An arginine on one helix of the target, a DUF4468 domain-containing protein from Thermocrinis, lay within reach of both CDR1 and CDR3 of the starting nanobody. Beside it ran a hydrophobic strip and an exposed strand edge.

Target: MESKAILKGLILGLVLFQTAIGGEVCLSELKNPYPDDYLDYALRRTVERAFLQAGERLRCGEGSEKVTVEVLEYKDIPTGLSPFQRVNSYNLFLSFELKTQSKSYKYSVAVPYFLPSWGQGDLPKRSALEDALGIIYPRLIEDLIRR

Starting nanobody: QVQLVESGGGLVQAGGSLRLSCAASGRTSRISVIGWFRQAPGKEREIVGAIFWGSGRAYYADSVRGRVTISRDYAQNTVYLQMNSLKPEDTAVYYCAADTNDLVTNRFGPSAYDYWGQGTQVTVSS

In silico complex, binder last:
Amino acid sequence: MESKAILKGLILGLVLFQTAIGGEVCLSELKNPYPDDYLDYALRRTVERAFLQAGERLRCGEGSEKVTVEVLEYKDIPTGLSPFQRVNSYNLFLSFELKTQSKSYKYSVAVPYFLPSWGQGDLPKRSALEDALGIIYPRLIEDLIRR
Amino acid sequence: QVQLVESGGGLVQAGGSLRLSCAASGRTSRISVIGWFRQAPGKEREIVGAIFWGSGRAYYADSVRGRVTISRDYAQNTVYLQMNSLKPEDTAVYYCAADTNDLVTNRFGPSAYDYWGQGTQVTVSS
């Protein structure tokens, strides 16, 4: 009996022999209707790392479990103005769905971000996206372990 | 069911430094943000700063800007508040608090935090 299987059983309490043997998972599709290539990268990375941390292996091929991710909402909503009447703060909203063979999981998260008075391109929004994914990541791992 | 325990408070001379710790336990996978607050006698509890648990990015109140640093050790479930150039007006009970909500939309007020530590006293003498 592997030490990882014992630890997973103790952590989850209800997960038995099937979590003792990690499966193979393929993130076969990520649907992102929003024009933000960084979102594709960051979300894929987060989901794949969560499967690895949950004890799965990443492999596409016969016998692997095909999973899909769909971005449902990705938008920023203005929350404040500078003294010069320009938007300088937002709440970034992200929601997405992870579909596995047996279950679907929906995640929704919001974080604030602020624009400095001098431009930094996409850096503030990308940092906010990383904050948002950081909130979801441990919850996603926990959900995957318990499936 | 998150539990938080502060430590590291004490008496320090003005101009000195002090490092507070906040040890988190329980269902730490639900933590979105750890905030540091302080409450001086007769005053309202006020934010010092906060850190996104997963990313490690921190932000700070204007009143302490440049004098404090918040960091975390994810593996040890611990958040730190490093305070430098301490002033007598920094004398307060310092609290750590956990926000476990998915929607983190401006968390400078204490009402946004679900779980609180017991506090640790910091006294800055002149």

Numbering is sequential along each chain, without an antibody scheme. Every structure and binding effect here was computed, not measured.

The arginine, target Arg139, formed a salt bridge with binder Asp102. CDR3 paired its backbone with target Ala110 in the strand, while CDR2 met target Asp131 along the helix. Each variant was made from, and compared with, the best design so far, called the template.

In the presence of S55T/L103F, predicted binding appeared enhanced. In CDR2, Thr55 kept serine's hydrogen bond to target Asp131 and also touched Glu130. In CDR3, leucine had covered target Val109 and Ala110, and the broader Phe103 reached Phe93 and Ser108 too. Either swap could have helped by burying more surface, and both entered the template.

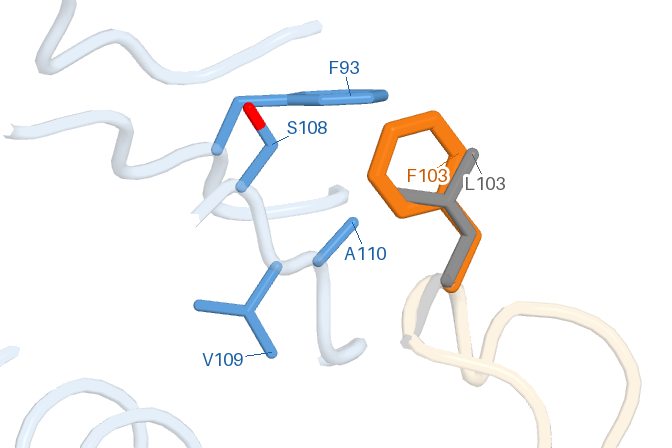
L103F beside target Phe93, Ser108, Val109 and Ala110, with the old side chain gray, the new one orange and the target's residues blue. Dashes in these pictures mark polar contacts in a single prediction; the text follows the consensus of the predictions, so the two can differ.

S29F/F52Y improved binding in the prediction. In CDR1, Phe29 gave up serine's hydrogen bond to target Glu142 but lay across Pro138, Arg139 and Glu142. In CDR2, Tyr52 lost touch with target Val111, while binder Arg27 lost its salt bridge to Glu142. The wider coverage by Phe29 plausibly outweighed these losses, and both swaps were carried forward.

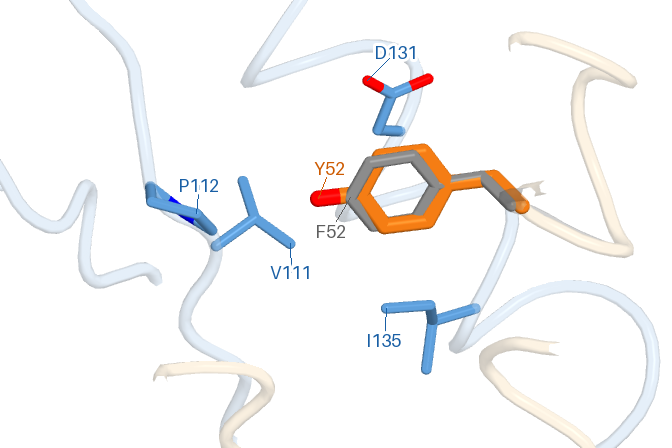
F52Y with target Val111, Pro112, Asp131 and Ile135.

R30N/T100Y was predicted to destabilize the complex greatly, and no reliable binding mode emerged. Both original residues, in CDR1 and CDR3 respectively, had hydrogen-bonded to target Arg139 through backbone. A bulky tyrosine might have disturbed that arrangement, but the contacts could not settle the cause.

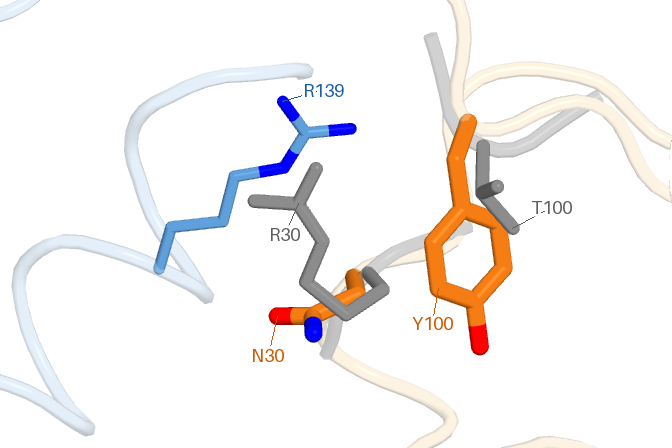
R30N/T100Y, laid onto the earlier design's pose, near target Arg139.

For Y52F/D102T/R107M, the binding outlook was likely positive. Restored Phe52 regained target Val111. Thr102 traded the Arg139 salt bridge for a hydrogen bond to the backbone of target Ser108 and packing against Val109, Ile135 and Arg139. In CDR3, Met107 settled against target Pro112, which arginine had only grazed, and binder Val104 and Thr105 gained contact with the strand. A closer, less charged fit seemed to suit this hydrophobic strip, and all three swaps joined the template.

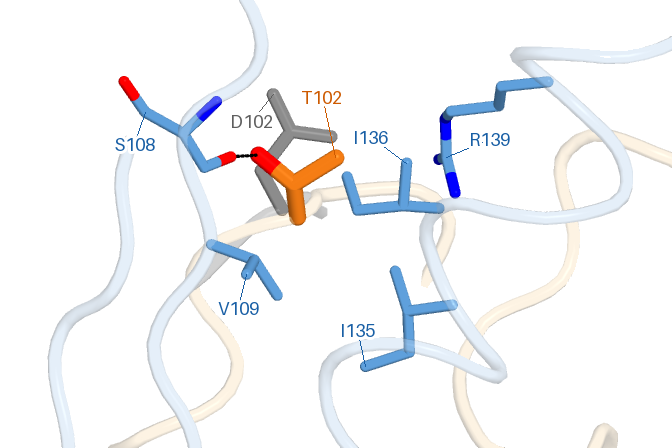
D102T with target Ser108, Val109, Ile135, Ile136 and Arg139.

As far as modelled binding went, T102Q/T105S was detrimental. Gln102 kept the strand hydrogen bonds and added one to target Arg139, but left Val109 and Ile135. Ser105 lost threonine's hold on target Asn91 and Ala110. Extra polar bonding apparently could not replace the packing of the branched threonines.

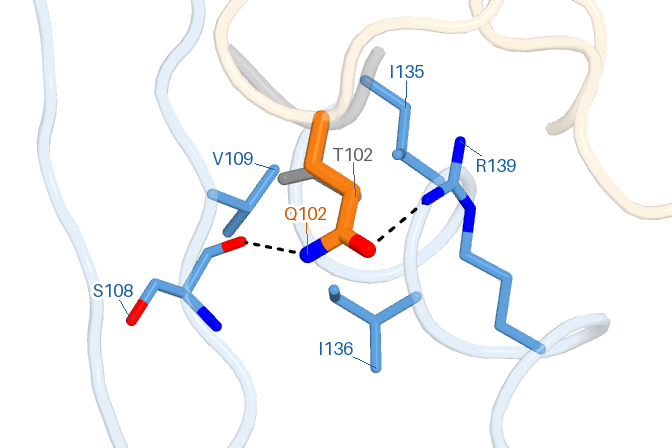
T102Q with target Ser108, Val109, Ile135 and Arg139.

T102D/F108R left the nanobody a weaker predicted binder. Asp102 recovered the salt bridge to target Arg139 at the expense of threonine's packing and its bond to Ser108. Binder Phe108 in CDR3 had rested against target Pro112 and Phe114, where arginine found no lasting contact. Either loss could have accounted for the decline.

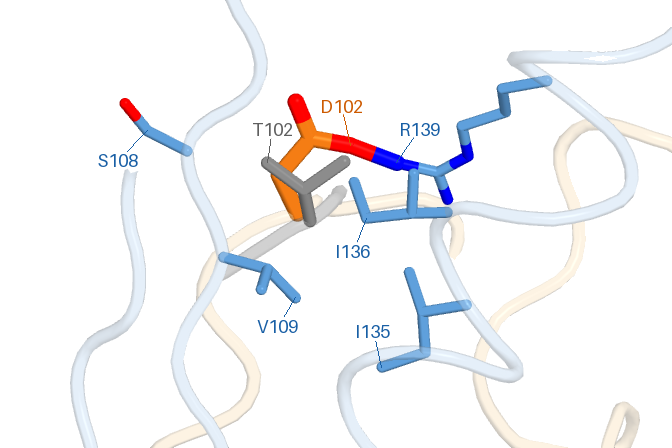
T102D with target Ser108, Val109, Ile135 and Arg139.

With S32E/R57E, computed binding appeared greatly diminished, and the nanobody could not be placed reliably. Ser32 in CDR1 had touched target Ile135 and hydrogen-bonded to Arg139, while Arg57 in CDR2 had formed a salt bridge with Asp131. Glutamate might have been too large at the first position and repelled at the second.

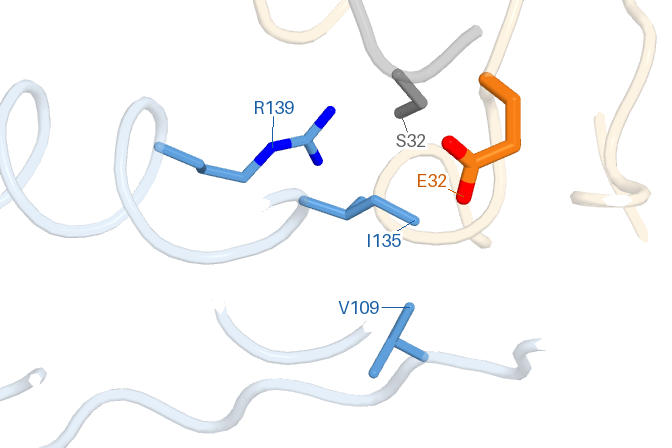
S32E near target Val109, Ile135 and Arg139.

T55K/V104P sharply weakened predicted binding. Lys55 gained a salt bridge to target Glu130, but lost threonine's bond to Asp131 and approached the like charge of target Arg45. Pro104 lost valine's backbone bond to target Ala110 and its contact with Val111. Proline has no amide hydrogen to donate, so broken strand pairing was a likely contributor.

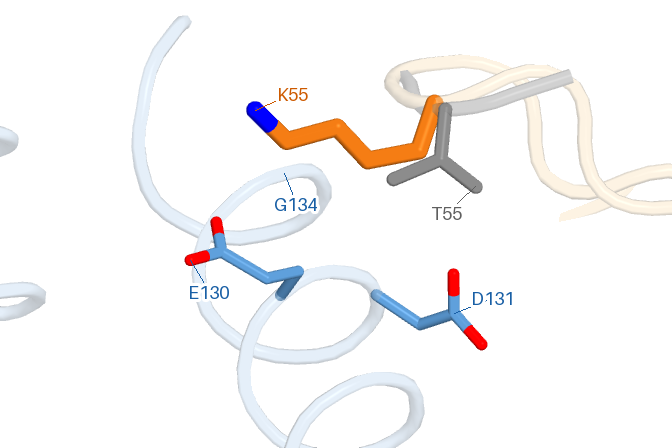
T55K with target Glu130, Asp131 and Gly134.

R30S/T102G/M107P strongly destabilized the modelled complex. Ser30 preserved the backbone bond to target Arg139, and Pro107 still touched Pro112. Gly102, however, retained only its backbone pairing with target Ala110, and binder Val104 shifted off Val111 and Ile135. Removing the threonine side chain probably loosened CDR3, though the other swaps may have contributed.

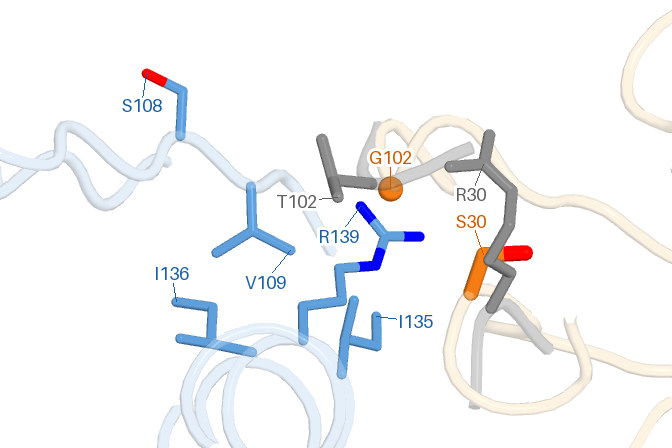
T102G and R30S with target Ser108, Val109, Ile135 and Arg139.

The binding outlook for R27D/F103M was likely neutral. In CDR1, Asp27 removed a like-charge approach to target Arg146 without making a steady contact. Met103 covered the same strand residues as phenylalanine, suggesting that a flexible hydrophobe could serve there, although binder Ser32 and Val104 lost some contacts. The template was retained.

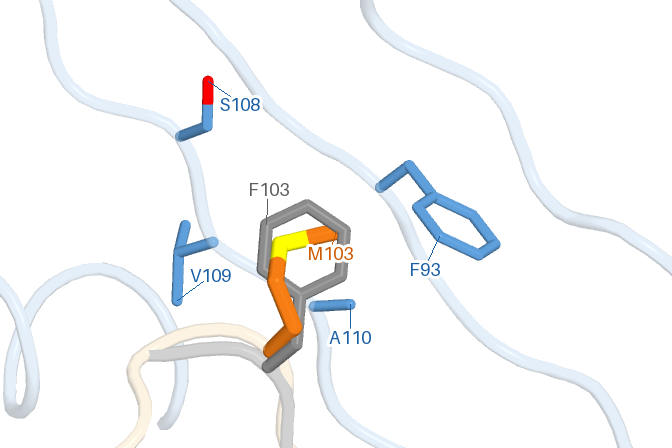
F103M with target Phe93, Ser108, Val109 and Ala110.

For predicted binding, S32R/Y59Q was highly detrimental, yielding no trustworthy complex. Arginine would have put bulk and positive charge where serine had bonded to target Arg139. Glutamine removed the CDR2 ring that had leaned against target Phe114. Their separate effects could not be distinguished.

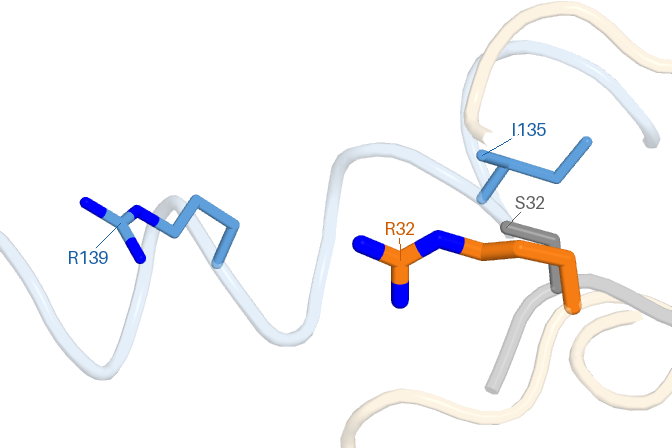
S32R near target Ile135 and Arg139.

T102I/F108R made for a weaker binder in the model. Ile102 touched target Arg139 but, lacking a hydroxyl, lost the bond to Ser108, and it also left Val109 and Ile135. Binder Arg108 again failed to replace the ring against target Pro112 and Phe114. That shared swap could explain the decline both here and with T102D.

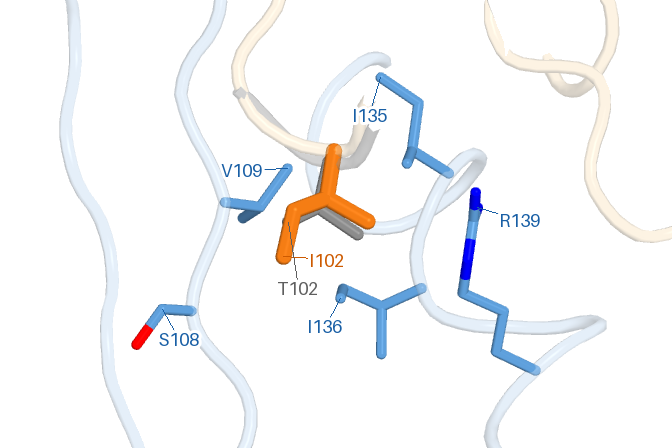
T102I with target Ser108, Val109, Ile135 and Arg139.

In the presence of R30L/R57K/Y59S, predicted binding appeared essentially unaffected. Leu30 kept the backbone bond to target Arg139, and Lys57 preserved the Asp131 salt bridge while hydrogen-bonding to Ser127. Ser59 lost target Phe114 at no evident net cost, which pointed toward S32R as the larger problem in S32R/Y59Q. The template stayed as it was.

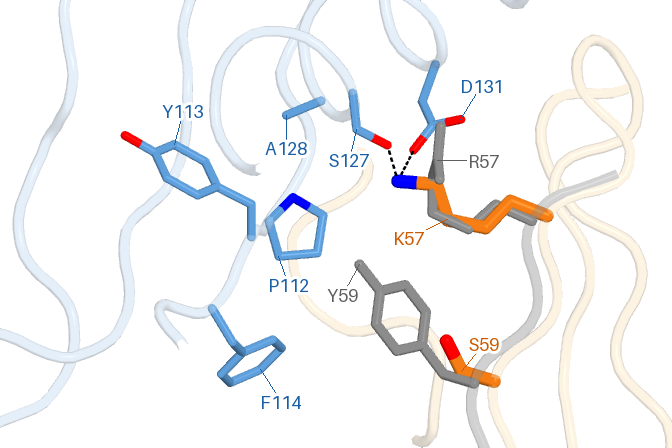
R57K/Y59S with target Phe114, Ser127 and Asp131.

S32I/T55S/T102A greatly weakened computed binding. Ile32 still touched target Ile135 but could not hydrogen-bond to Arg139. Ser55 kept only the bond to target Asp131, and Ala102 only the backbone pairing with Ala110. Binder Phe29 and Arg30 also lost helix contacts, suggesting that CDR1 had been displaced.

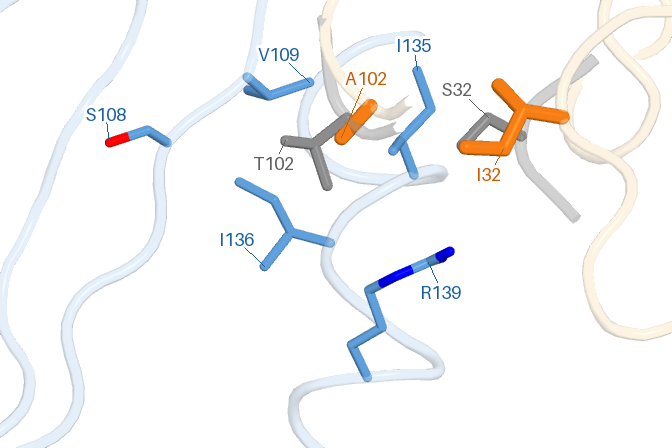
T102A and S32I with target Ser108, Val109, Ile135 and Arg139.

S32R/F103A/T105V was predicted to destabilize the complex severely, leaving no dependable pose. Besides placing arginine near target Arg139 again, it removed the ring that had spread over target Phe93 and the strand edge, and the hydroxyl beside Asn91. No single swap could be blamed.

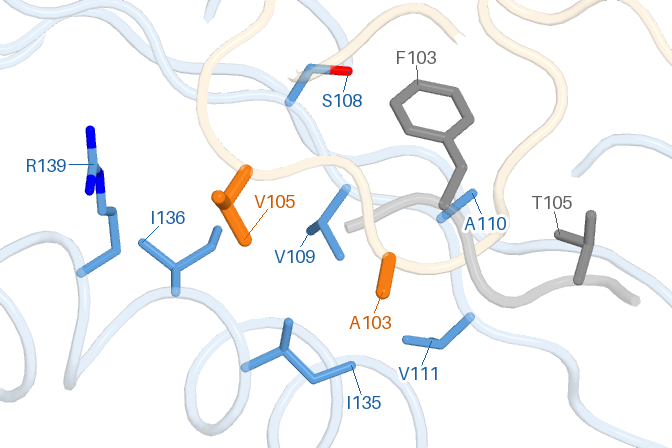
F103A/T105V near target Ser108, Val109, Ala110 and Val111.

For S32I/T102A, the binding outlook was likely strongly negative. Ile32 again lost the bond to target Arg139, Ala102 lost threonine's side-chain contacts, and the same CDR1 contacts disappeared. Since binder Thr55 was intact, this pair was sufficient for a large predicted loss without T55S.

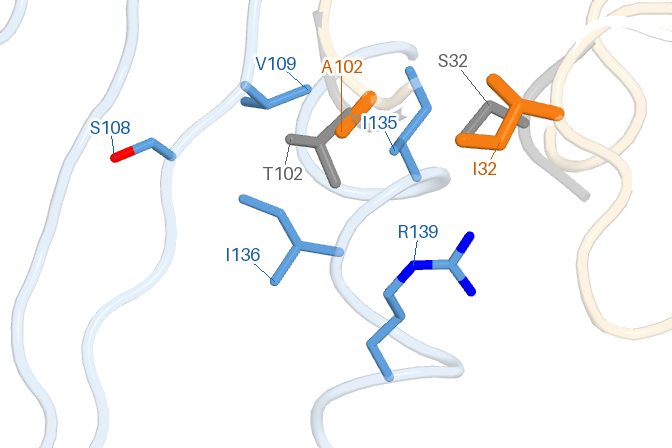
T102A and S32I with target Ser108, Val109, Ile135 and Arg139.

The best design was thus the template established by Y52F/D102T/R107M. It differed from the start by S29F/S55T/D102T/L103F/R107M and was predicted to bind far better, with a confidently modelled interface.

Final nanobody: QVQLVESGGGLVQAGGSLRLSCAASGRTFRISVIGWFRQAPGKEREIVGAIFWGTGRAYYADSVRGRVTISRDYAQNTVYLQMNSLKPEDTAVYYCAADTNTFVTNMFGPSAYDYWGQGTQVTVSS

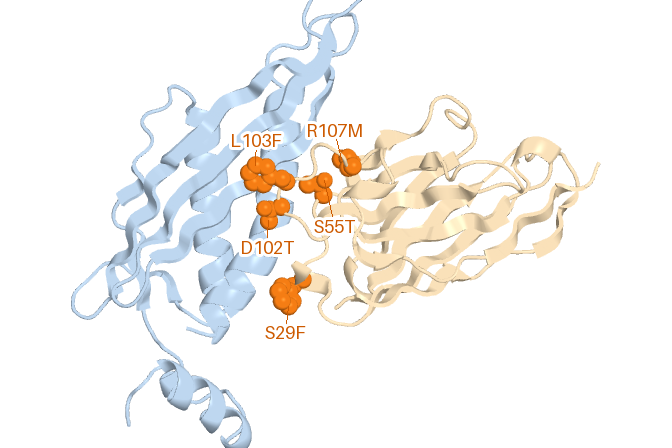
The whole final complex, with the target pale blue, the binder pale orange and side chains differing from the start as orange spheres.

The predictions favored a CDR3 paired with target Ala110 through binder positions 102 and 104, with threonine at 102, valine at 104 and small, polar Ser32 beside target Ile135 and Arg139. Around that core they favored hydrophobic coverage: phenylalanine or methionine at binder 103, phenylalanine at 29, 52 and 108, and methionine at 107. Target Asp131 was well served by binder Thr55 and a positive residue at 57, and the strand by Thr105. Binder positions 27, 30 and 59 seemed more tolerant.

Although swaps were only tested in combination, the predictions argued against bulk or charge at binder 32, replacing Thr102, tyrosine at 100, proline at 104, an acid at 57 and arginine at 108. Overall, they favored close packing and intact strand pairing over additional salt bridges.